Biochemist: One target histidine stands out in this largely nonpolar site, offering a hydrogen bond to a binder tyrosine. The target is an NmrA-like domain-containing protein from Pseudomonadota, and the design is a 70-residue minibinder.

The target sequence is: MALPLGSGKTSPISAVDVARAVAAILDDPAPHIGQIYDLTGSESTDLDHYARVFSEALGRPIAYRDVPLPAWSEGLRQAKYPEHVVRHLSAMAELTKQGRYDRMTDTLRKLTGEAPTNMRDFVKLHAAEFKQHGPTPS

The starting binder is: SMLFIFYLGFYFKLLPNYLLNPEALKLAKQYKGKSAEEIAKILIKYFNQFLKFKITLEEMFSKILEELAQ

Here is the predicted structure of the unmutated complex.
Amino acid sequence: MALPLGSGKTSPISAVDVARAVAAILDDPAPHIGQIYDLTGSESTDLDHYARVFSEALGRPIAYRDVPLPAWSEGLRQAKYPEHVVRHLSAMAELTKQGRYDRMTDTLRKLTGEAPTNMRDFVKLHAAEFKQHGPTPS
Amino acid sequence: SMLFIFYLGFYFKLLPNYLLNPEALKLAKQYKGKSAEEIAKILIKYFNQFLKFKITLEEMFSKILEELAQ
């Protein structure tokens, strides 16, 4: 994984866990009106850690390589991404490097009664779905 | 697509604000319950359109609620 994220930490949350929060809000909307919820995963750590988690769960070598942000952004332009997309992704990468996404909340547990699934368990649960045979028909 | 699934958390910081408008509340009352997996598929579909700048963040949540209300 070649990304311009430095040693920045993130707390990724699965779409299923976000869906659990959405369901809880829609089942009883009134107490949530006017609230702002930060939905985080169960840990905040760096891309070296997440690469090791993917590597262990998928049974293949996956490593994180930090790359310079300007070179990465130019690569997106060479791949014909629109300029506003390149600027958005570059801004997110810079904020990640500044630690702006290194955060944890208890919000999902408070909303749903259960903590978020951690990344290791999520990847293990879905590992078979990410295994591919080459281009040959199965 | 796995990385995009994990990025959804950053955008749900604004979800309650999109529930405050009168149309969102009307659609929320029509919600008939769906599994977390069904909701996740809908979230991923419209989040991908948002990431491609085909819809705004507000349009993303409106489309999600419309589909959930069916």

How are the swaps judged?

Structural biologist: Each is made on the current lead and compared with it. All structures and outcomes here are computed predictions, not measurements.

Biochemist: What does L43Y, in the binder's third helix, do?

Structural biologist: It makes the design far less likely to bind, by the model. Leucine rests against target V18 and A19, whereas tyrosine meets A15 and V18. The binder moves, and its Y11 loses the hydrogen bond to that target histidine, H88. The ring is probably too bulky here, and the start remains the current lead.

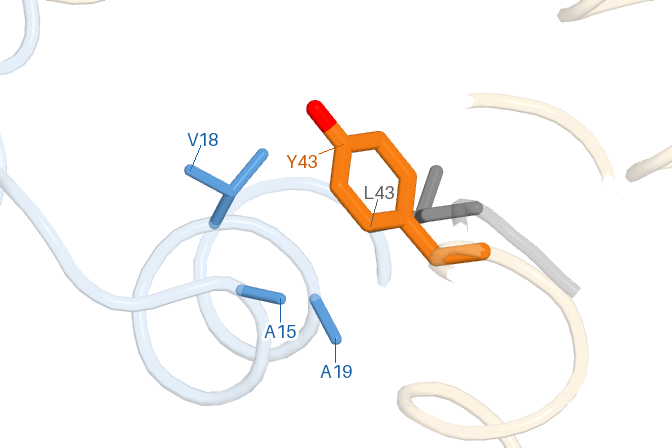
L43Y beside target A15, V18 and A19, with the old side chain gray, the new one orange and target residues blue. Here and below, any dashes link polar atoms that lie close in one sampled model; the text counts only contacts that most of the models share.

Biochemist: And F4D, in the first helix?

Structural biologist: It is far superior by the score and becomes the current lead. Neither side chain keeps a consistent hold on the target, so the effect looks indirect. Binder L3 gains target L5 and L89, and binder Y7 gains a hydrogen bond to target T96, while binder L25 leaves target I33. Aspartate often stabilizes the beginning of a helix, which may help here.

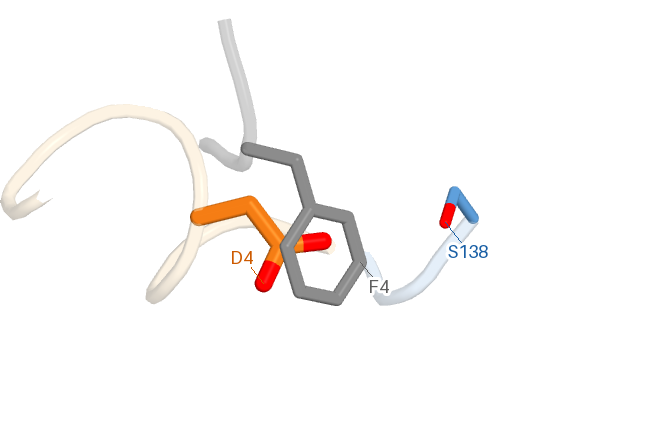
F4D, shown with target S138.

Biochemist: How does I39R fare in the third helix?

Structural biologist: By the model, it is far less likely to bind, and it is dropped. Isoleucine covers A19, V22 and A23 on a target helix. With arginine, the binder cannot be placed reliably, plausibly because a long, charged side chain suits that nonpolar patch poorly.

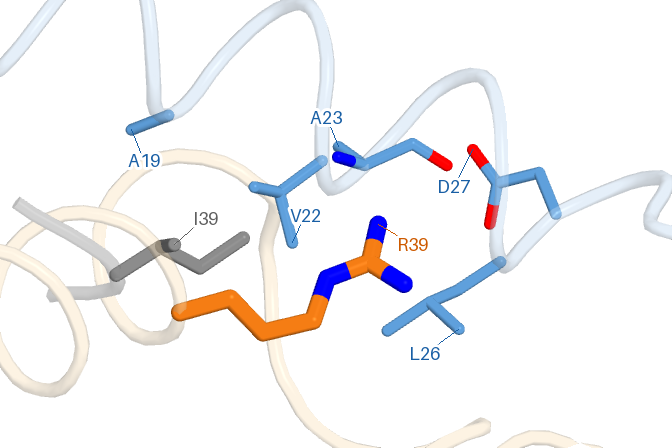
I39R laid onto the earlier design's pose, near target A19, V22 and A23.

Biochemist: What about F10E, in the first helix?

Structural biologist: It is about level by the score, so F10 stays. Glutamate keeps the ring's contacts with target M92 and Y101 and adds a salt bridge to R103. Binder Y7, however, loses its hold on target T96 and Y101, so gains and losses may cancel.

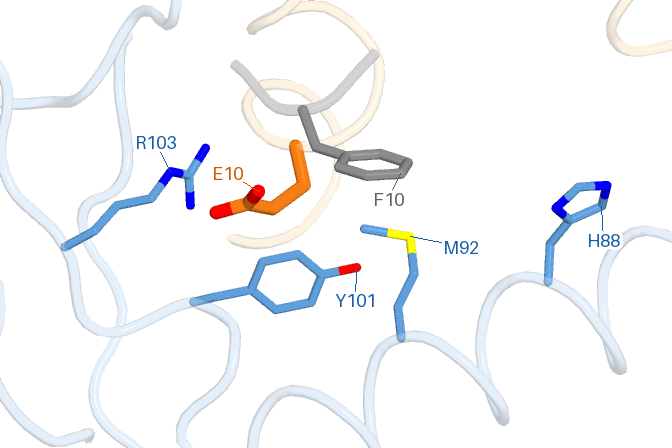
F10E among target H88, M92, Y101 and R103.

Biochemist: And F6L, a turn earlier in that helix?

Structural biologist: That one is far inferior by the score and is not kept. Phenylalanine nestles among target P12, L47, Y50 and F54, while leucine only grazes target L3, P12 and L47. The hydrogen bond from binder Y7 to target T96 also goes. Leucine seems to fit this hydrophobic pocket poorly.

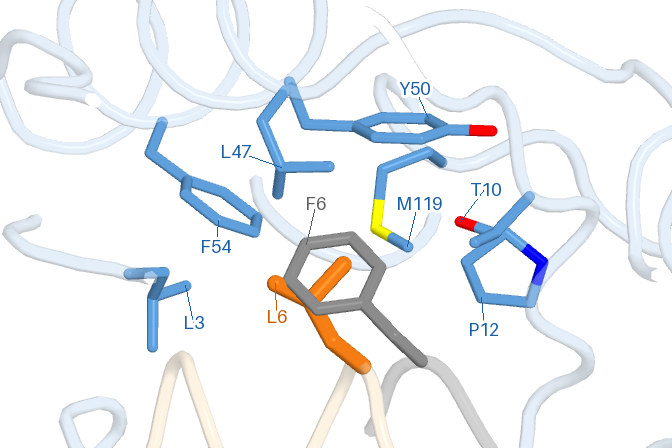
F6L with target L3, P12, L47, Y50 and F54.

Biochemist: The next round puts Y31E in a binder loop. What happens?

Structural biologist: The model makes it far less likely to bind, so tyrosine stays. Y31 leans on target L26, and the glutamate variant has no dependable docking position. I infer that a charged carboxylate cannot replace a broad ring against that leucine.

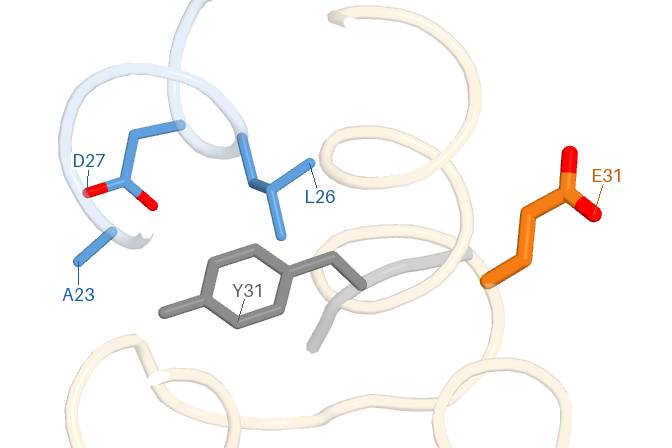
Y31E overlaid on the earlier design's pose, beside target A23, L26 and D27.

Biochemist: Y11F removes a hydroxyl from the first helix. How does it compare?

Structural biologist: By the score it is far inferior, and the current lead holds. Tyrosine touches target H88 and M92 and hydrogen-bonds to the histidine. Phenylalanine still touches H88 but loses both the bond and M92. The hydroxyl may help position this stretch, since binder Y7 also lets go of target T96 and Y101.

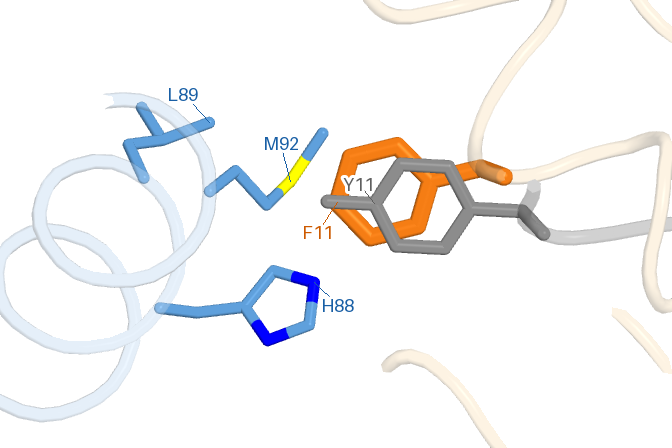
Y11F next to target H88, L89 and M92.

Biochemist: What comes of L20K, late in the first helix?

Structural biologist: It is more likely to bind, by the model, and joins F4D in the current lead. Leucine contacts target I25, P29, H32 and I33, whereas lysine lies along I33 and G34. Binder K13 picks up target I36 and Y37, and binder S1 reaches target S138. Lysine may suit this loop because its carbon chain can touch the surface while its charge stays in water.

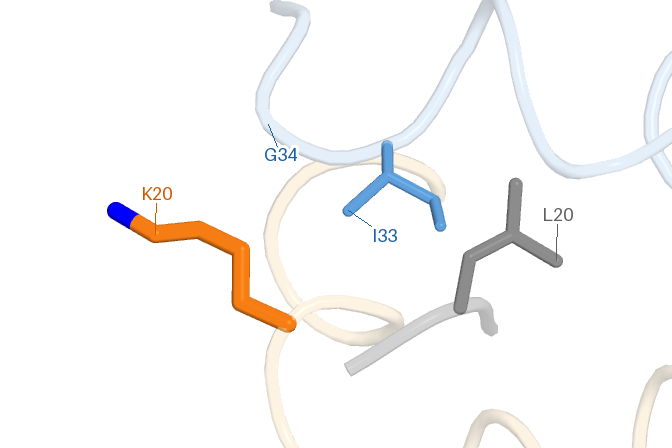
L20K by target I33 and G34, with the old binder laid onto the new pose.

Biochemist: Does K13R, in the same helix, change anything?

Structural biologist: Hardly, by the score, so lysine remains. Both side chains lie against target I36 and Y37, and both residues form a backbone hydrogen bond with Y37. That bond needs no particular side chain, which probably explains the tolerance.

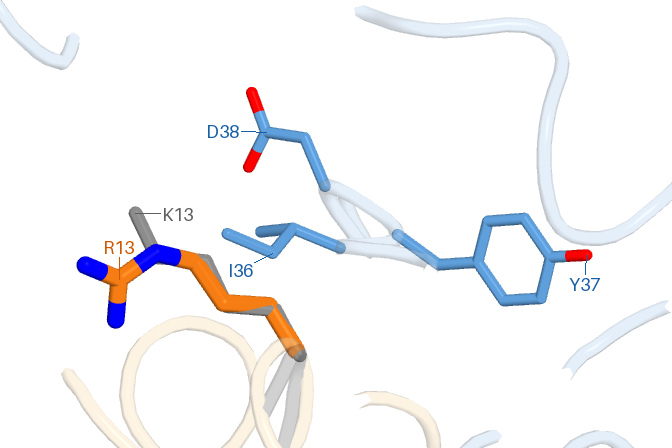
K13R alongside target I36, Y37 and D38.

Biochemist: And returning to position 20 with K20I?

Structural biologist: The result is inferior by the score, and K20 is retained. Isoleucine trades target I33 and G34 for H32 and Q35. Elsewhere, binder L8 loses target V18, and binder Y7 moves its hydrogen bond from target T96 to the backbone of L89. Leucine and isoleucine both trail lysine, suggesting a preference for a flexible side chain with a polar tip.

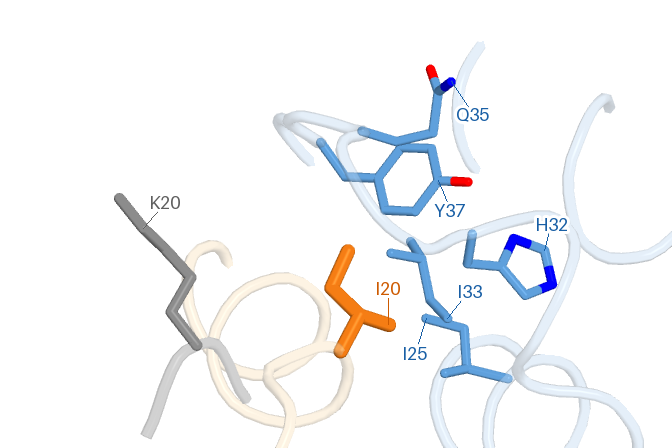
K20I near target H32, I33 and Q35, with the old binder superimposed on the new pose.

Biochemist: How about L43A, in the third helix?

Structural biologist: It is about as likely to bind, by the model, and is not adopted. Alanine gives up leucine's contacts with target V18, A19 and V22 at little apparent cost. Set beside the tyrosine result, this suggests that excess bulk matters more here than empty space.

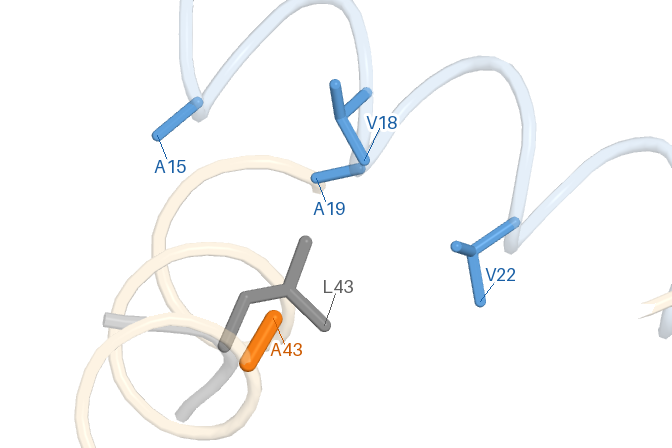
L43A facing target A15, V18, A19 and V22.

Biochemist: What does I5V do in the first helix?

Structural biologist: The score is essentially unchanged, and I5 stays. Isoleucine touches target F130, while valine touches F54 instead. One nonpolar contact appears to substitute for another.

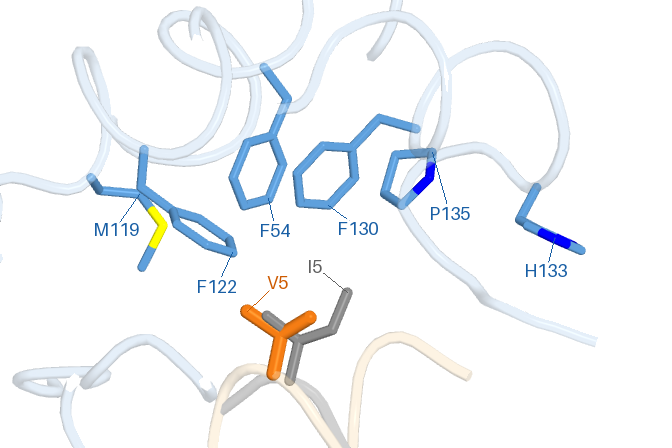
I5V with target F54, M119, F122 and F130.

Biochemist: And its neighbour, with F6I?

Structural biologist: By the model, it is about as likely to bind as the current lead, which keeps F6. Isoleucine contacts target T10 in place of P12, L47, Y50 and F54, so the ring is not indispensable. The contacts don't explain why isoleucine is tolerated when leucine is not, though this round starts from a design carrying K20.

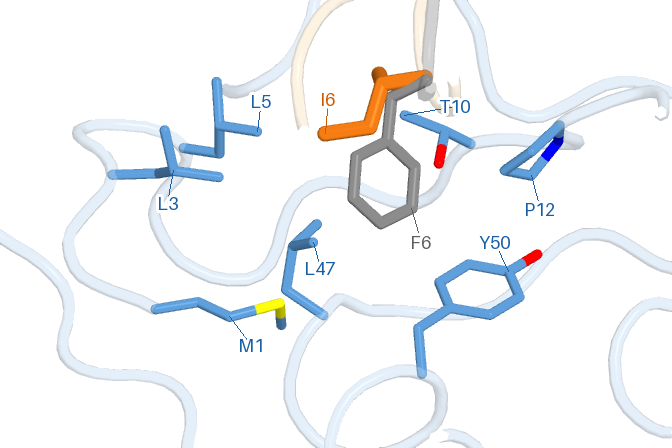
F6I amid target T10, P12, L47 and Y50.

Biochemist: A36L enlarges a side chain in the third helix. What follows?

Structural biologist: A near tie by the score, so alanine stays. It only brushes target V16, A19 and R20, and leucine sits more fully against A19 and R20. Binder I39 loses target A23, however, which may offset the added contact.

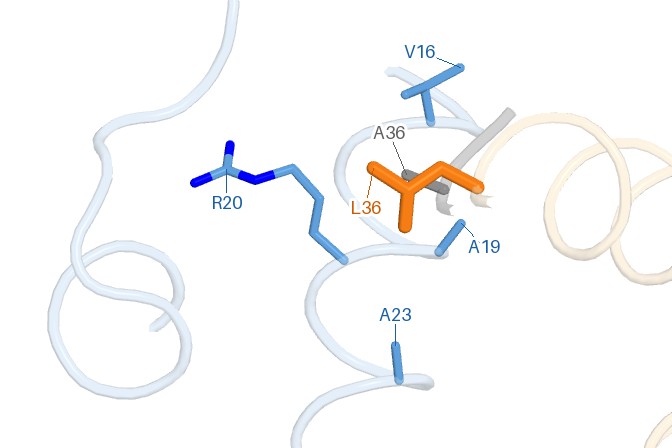
A36L opposite target V16, A19, R20 and A23.

Biochemist: What about F53G, in the loop after that helix?

Structural biologist: It is superior by the score and is carried into the current lead. Phenylalanine lies against target Y81 and V85, while glycine just skims P82. Binder L3 now reaches target Y81, binder F6 gains target T10, and binder Y7 gains target L89. Removing the ring may let the first helix settle differently, even though the hydrogen bonds to target H88 and T96 disappear.

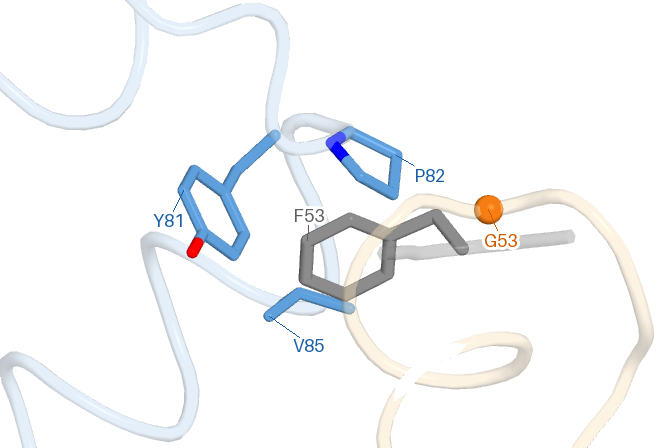
F53G near target Y81, P82 and V85.

Biochemist: And S1N, at the binder's amino terminus?

Structural biologist: It is no more or less likely to bind, by the model, and serine is kept. Serine touches target T136, whereas asparagine finds no lasting partner. Binder Y11 regains its hydrogen bond to target H88, without evident net benefit.

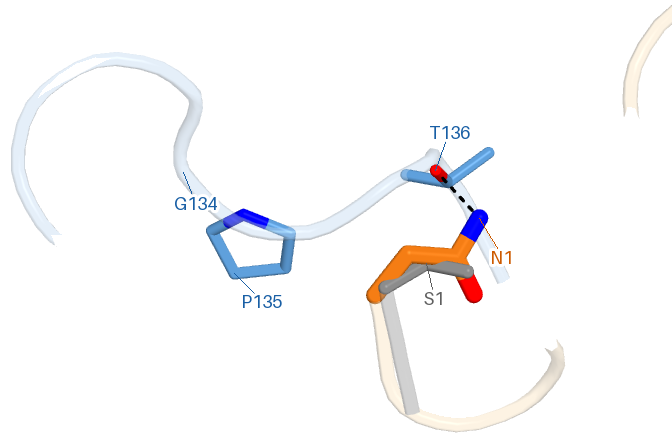
S1N beside target G134, P135 and T136.

Biochemist: How does A24G do in the second helix?

Structural biologist: It scores much the same and is left out. Neither residue engages the target consistently. Binder I5 loses target M119 and binder L25 loses target P29, so those contacts seem dispensable.

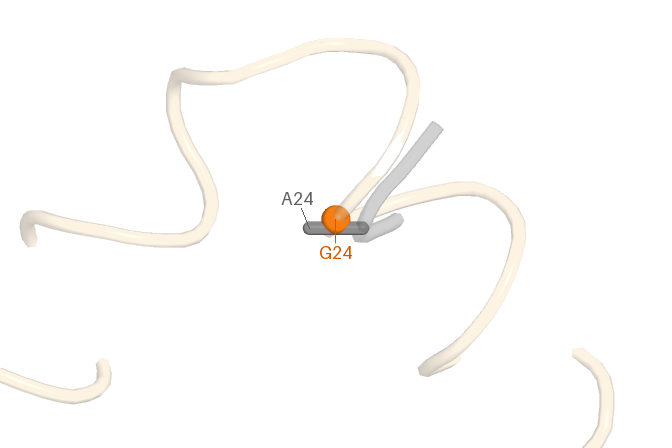
A24G, with no target residue close enough to be drawn.

Biochemist: What happens with F10L, in the first helix?

Structural biologist: The model rates it about equally likely to bind, so F10 remains. Leucine keeps target Y101 but loses M92, while the hydrogen bonds to target T96 and H88 return. With glutamate also tolerated, this position seems undemanding.

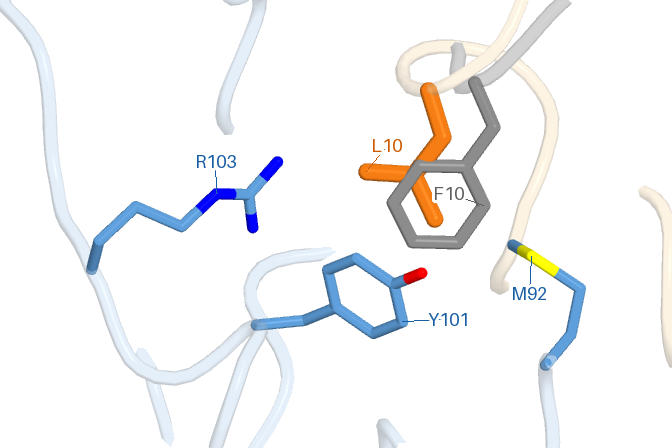
F10L with target M92, Y101 and R103.

Biochemist: And A36F, in the third helix?

Structural biologist: It is comparable by the score, and the current lead stands. The ring covers target A19, R20 and A23, a surface alanine hardly reaches, and binder Y11 bonds to target H88 again. As with leucine here, binder I39 loses target A23, so extra bulk may merely redistribute contact.

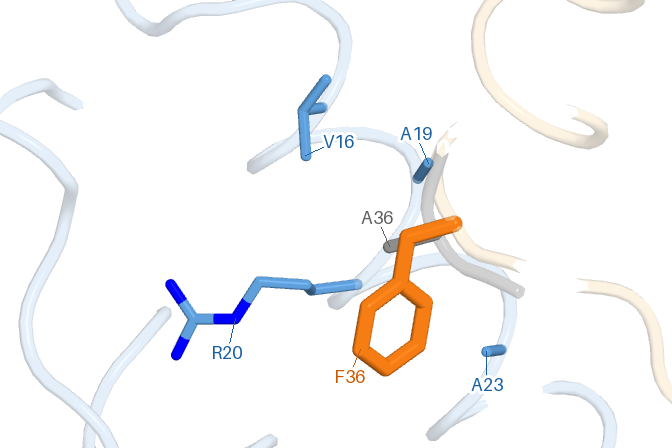
A36F against target V16, A19, R20 and A23.

Biochemist: Which design comes out best overall?

Structural biologist: The one carrying F4D, L20K and F53G. By the model, it is far more likely to bind than the start, and its interface is predicted with confidence.

Its sequence is: SMLDIFYLGFYFKLLPNYLKNPEALKLAKQYKGKSAEEIAKILIKYFNQFLKGKITLEEMFSKILEELAQ

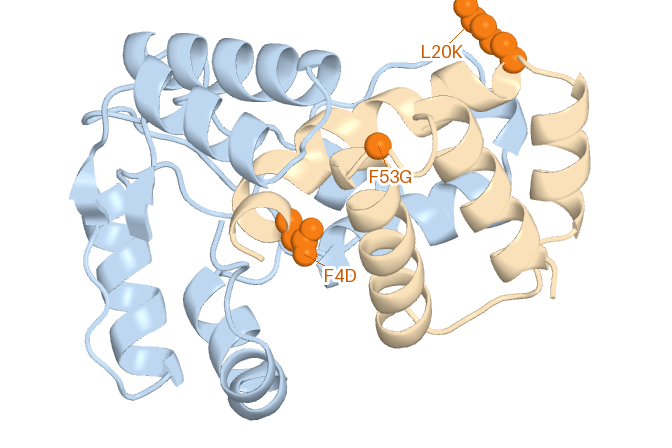
The whole final complex, with the target pale blue, the binder pale orange and side chains that differ from the start as orange spheres.

Biochemist: So what does this target want from a binder?

Structural biologist: The predictions favor a mostly hydrophobic face, much of it on the binder's first helix. Binder F6 occupies the pocket around target P12, L47 and Y50, and binder Y7 and Y11 meet target M92. Binder K13, P16 and N17 make backbone hydrogen bonds along the target loop from G34 to Y37. Tyrosine is preferred to phenylalanine at binder position 11, although its bond to target H88 comes and goes and is absent from the final model. Binder Y31 and I39 supply nonpolar cover for the target helix from A19 to L26.

Around that core, the predictions favor aspartate at binder position 4, lysine at 20 and glycine at 53, each replacing a hydrophobic residue. Positions 5, 10 and 36 allow some latitude. They argue against glutamate at 31, arginine at 39, tyrosine at 43 and leucine at 6, and against leucine or isoleucine at 20.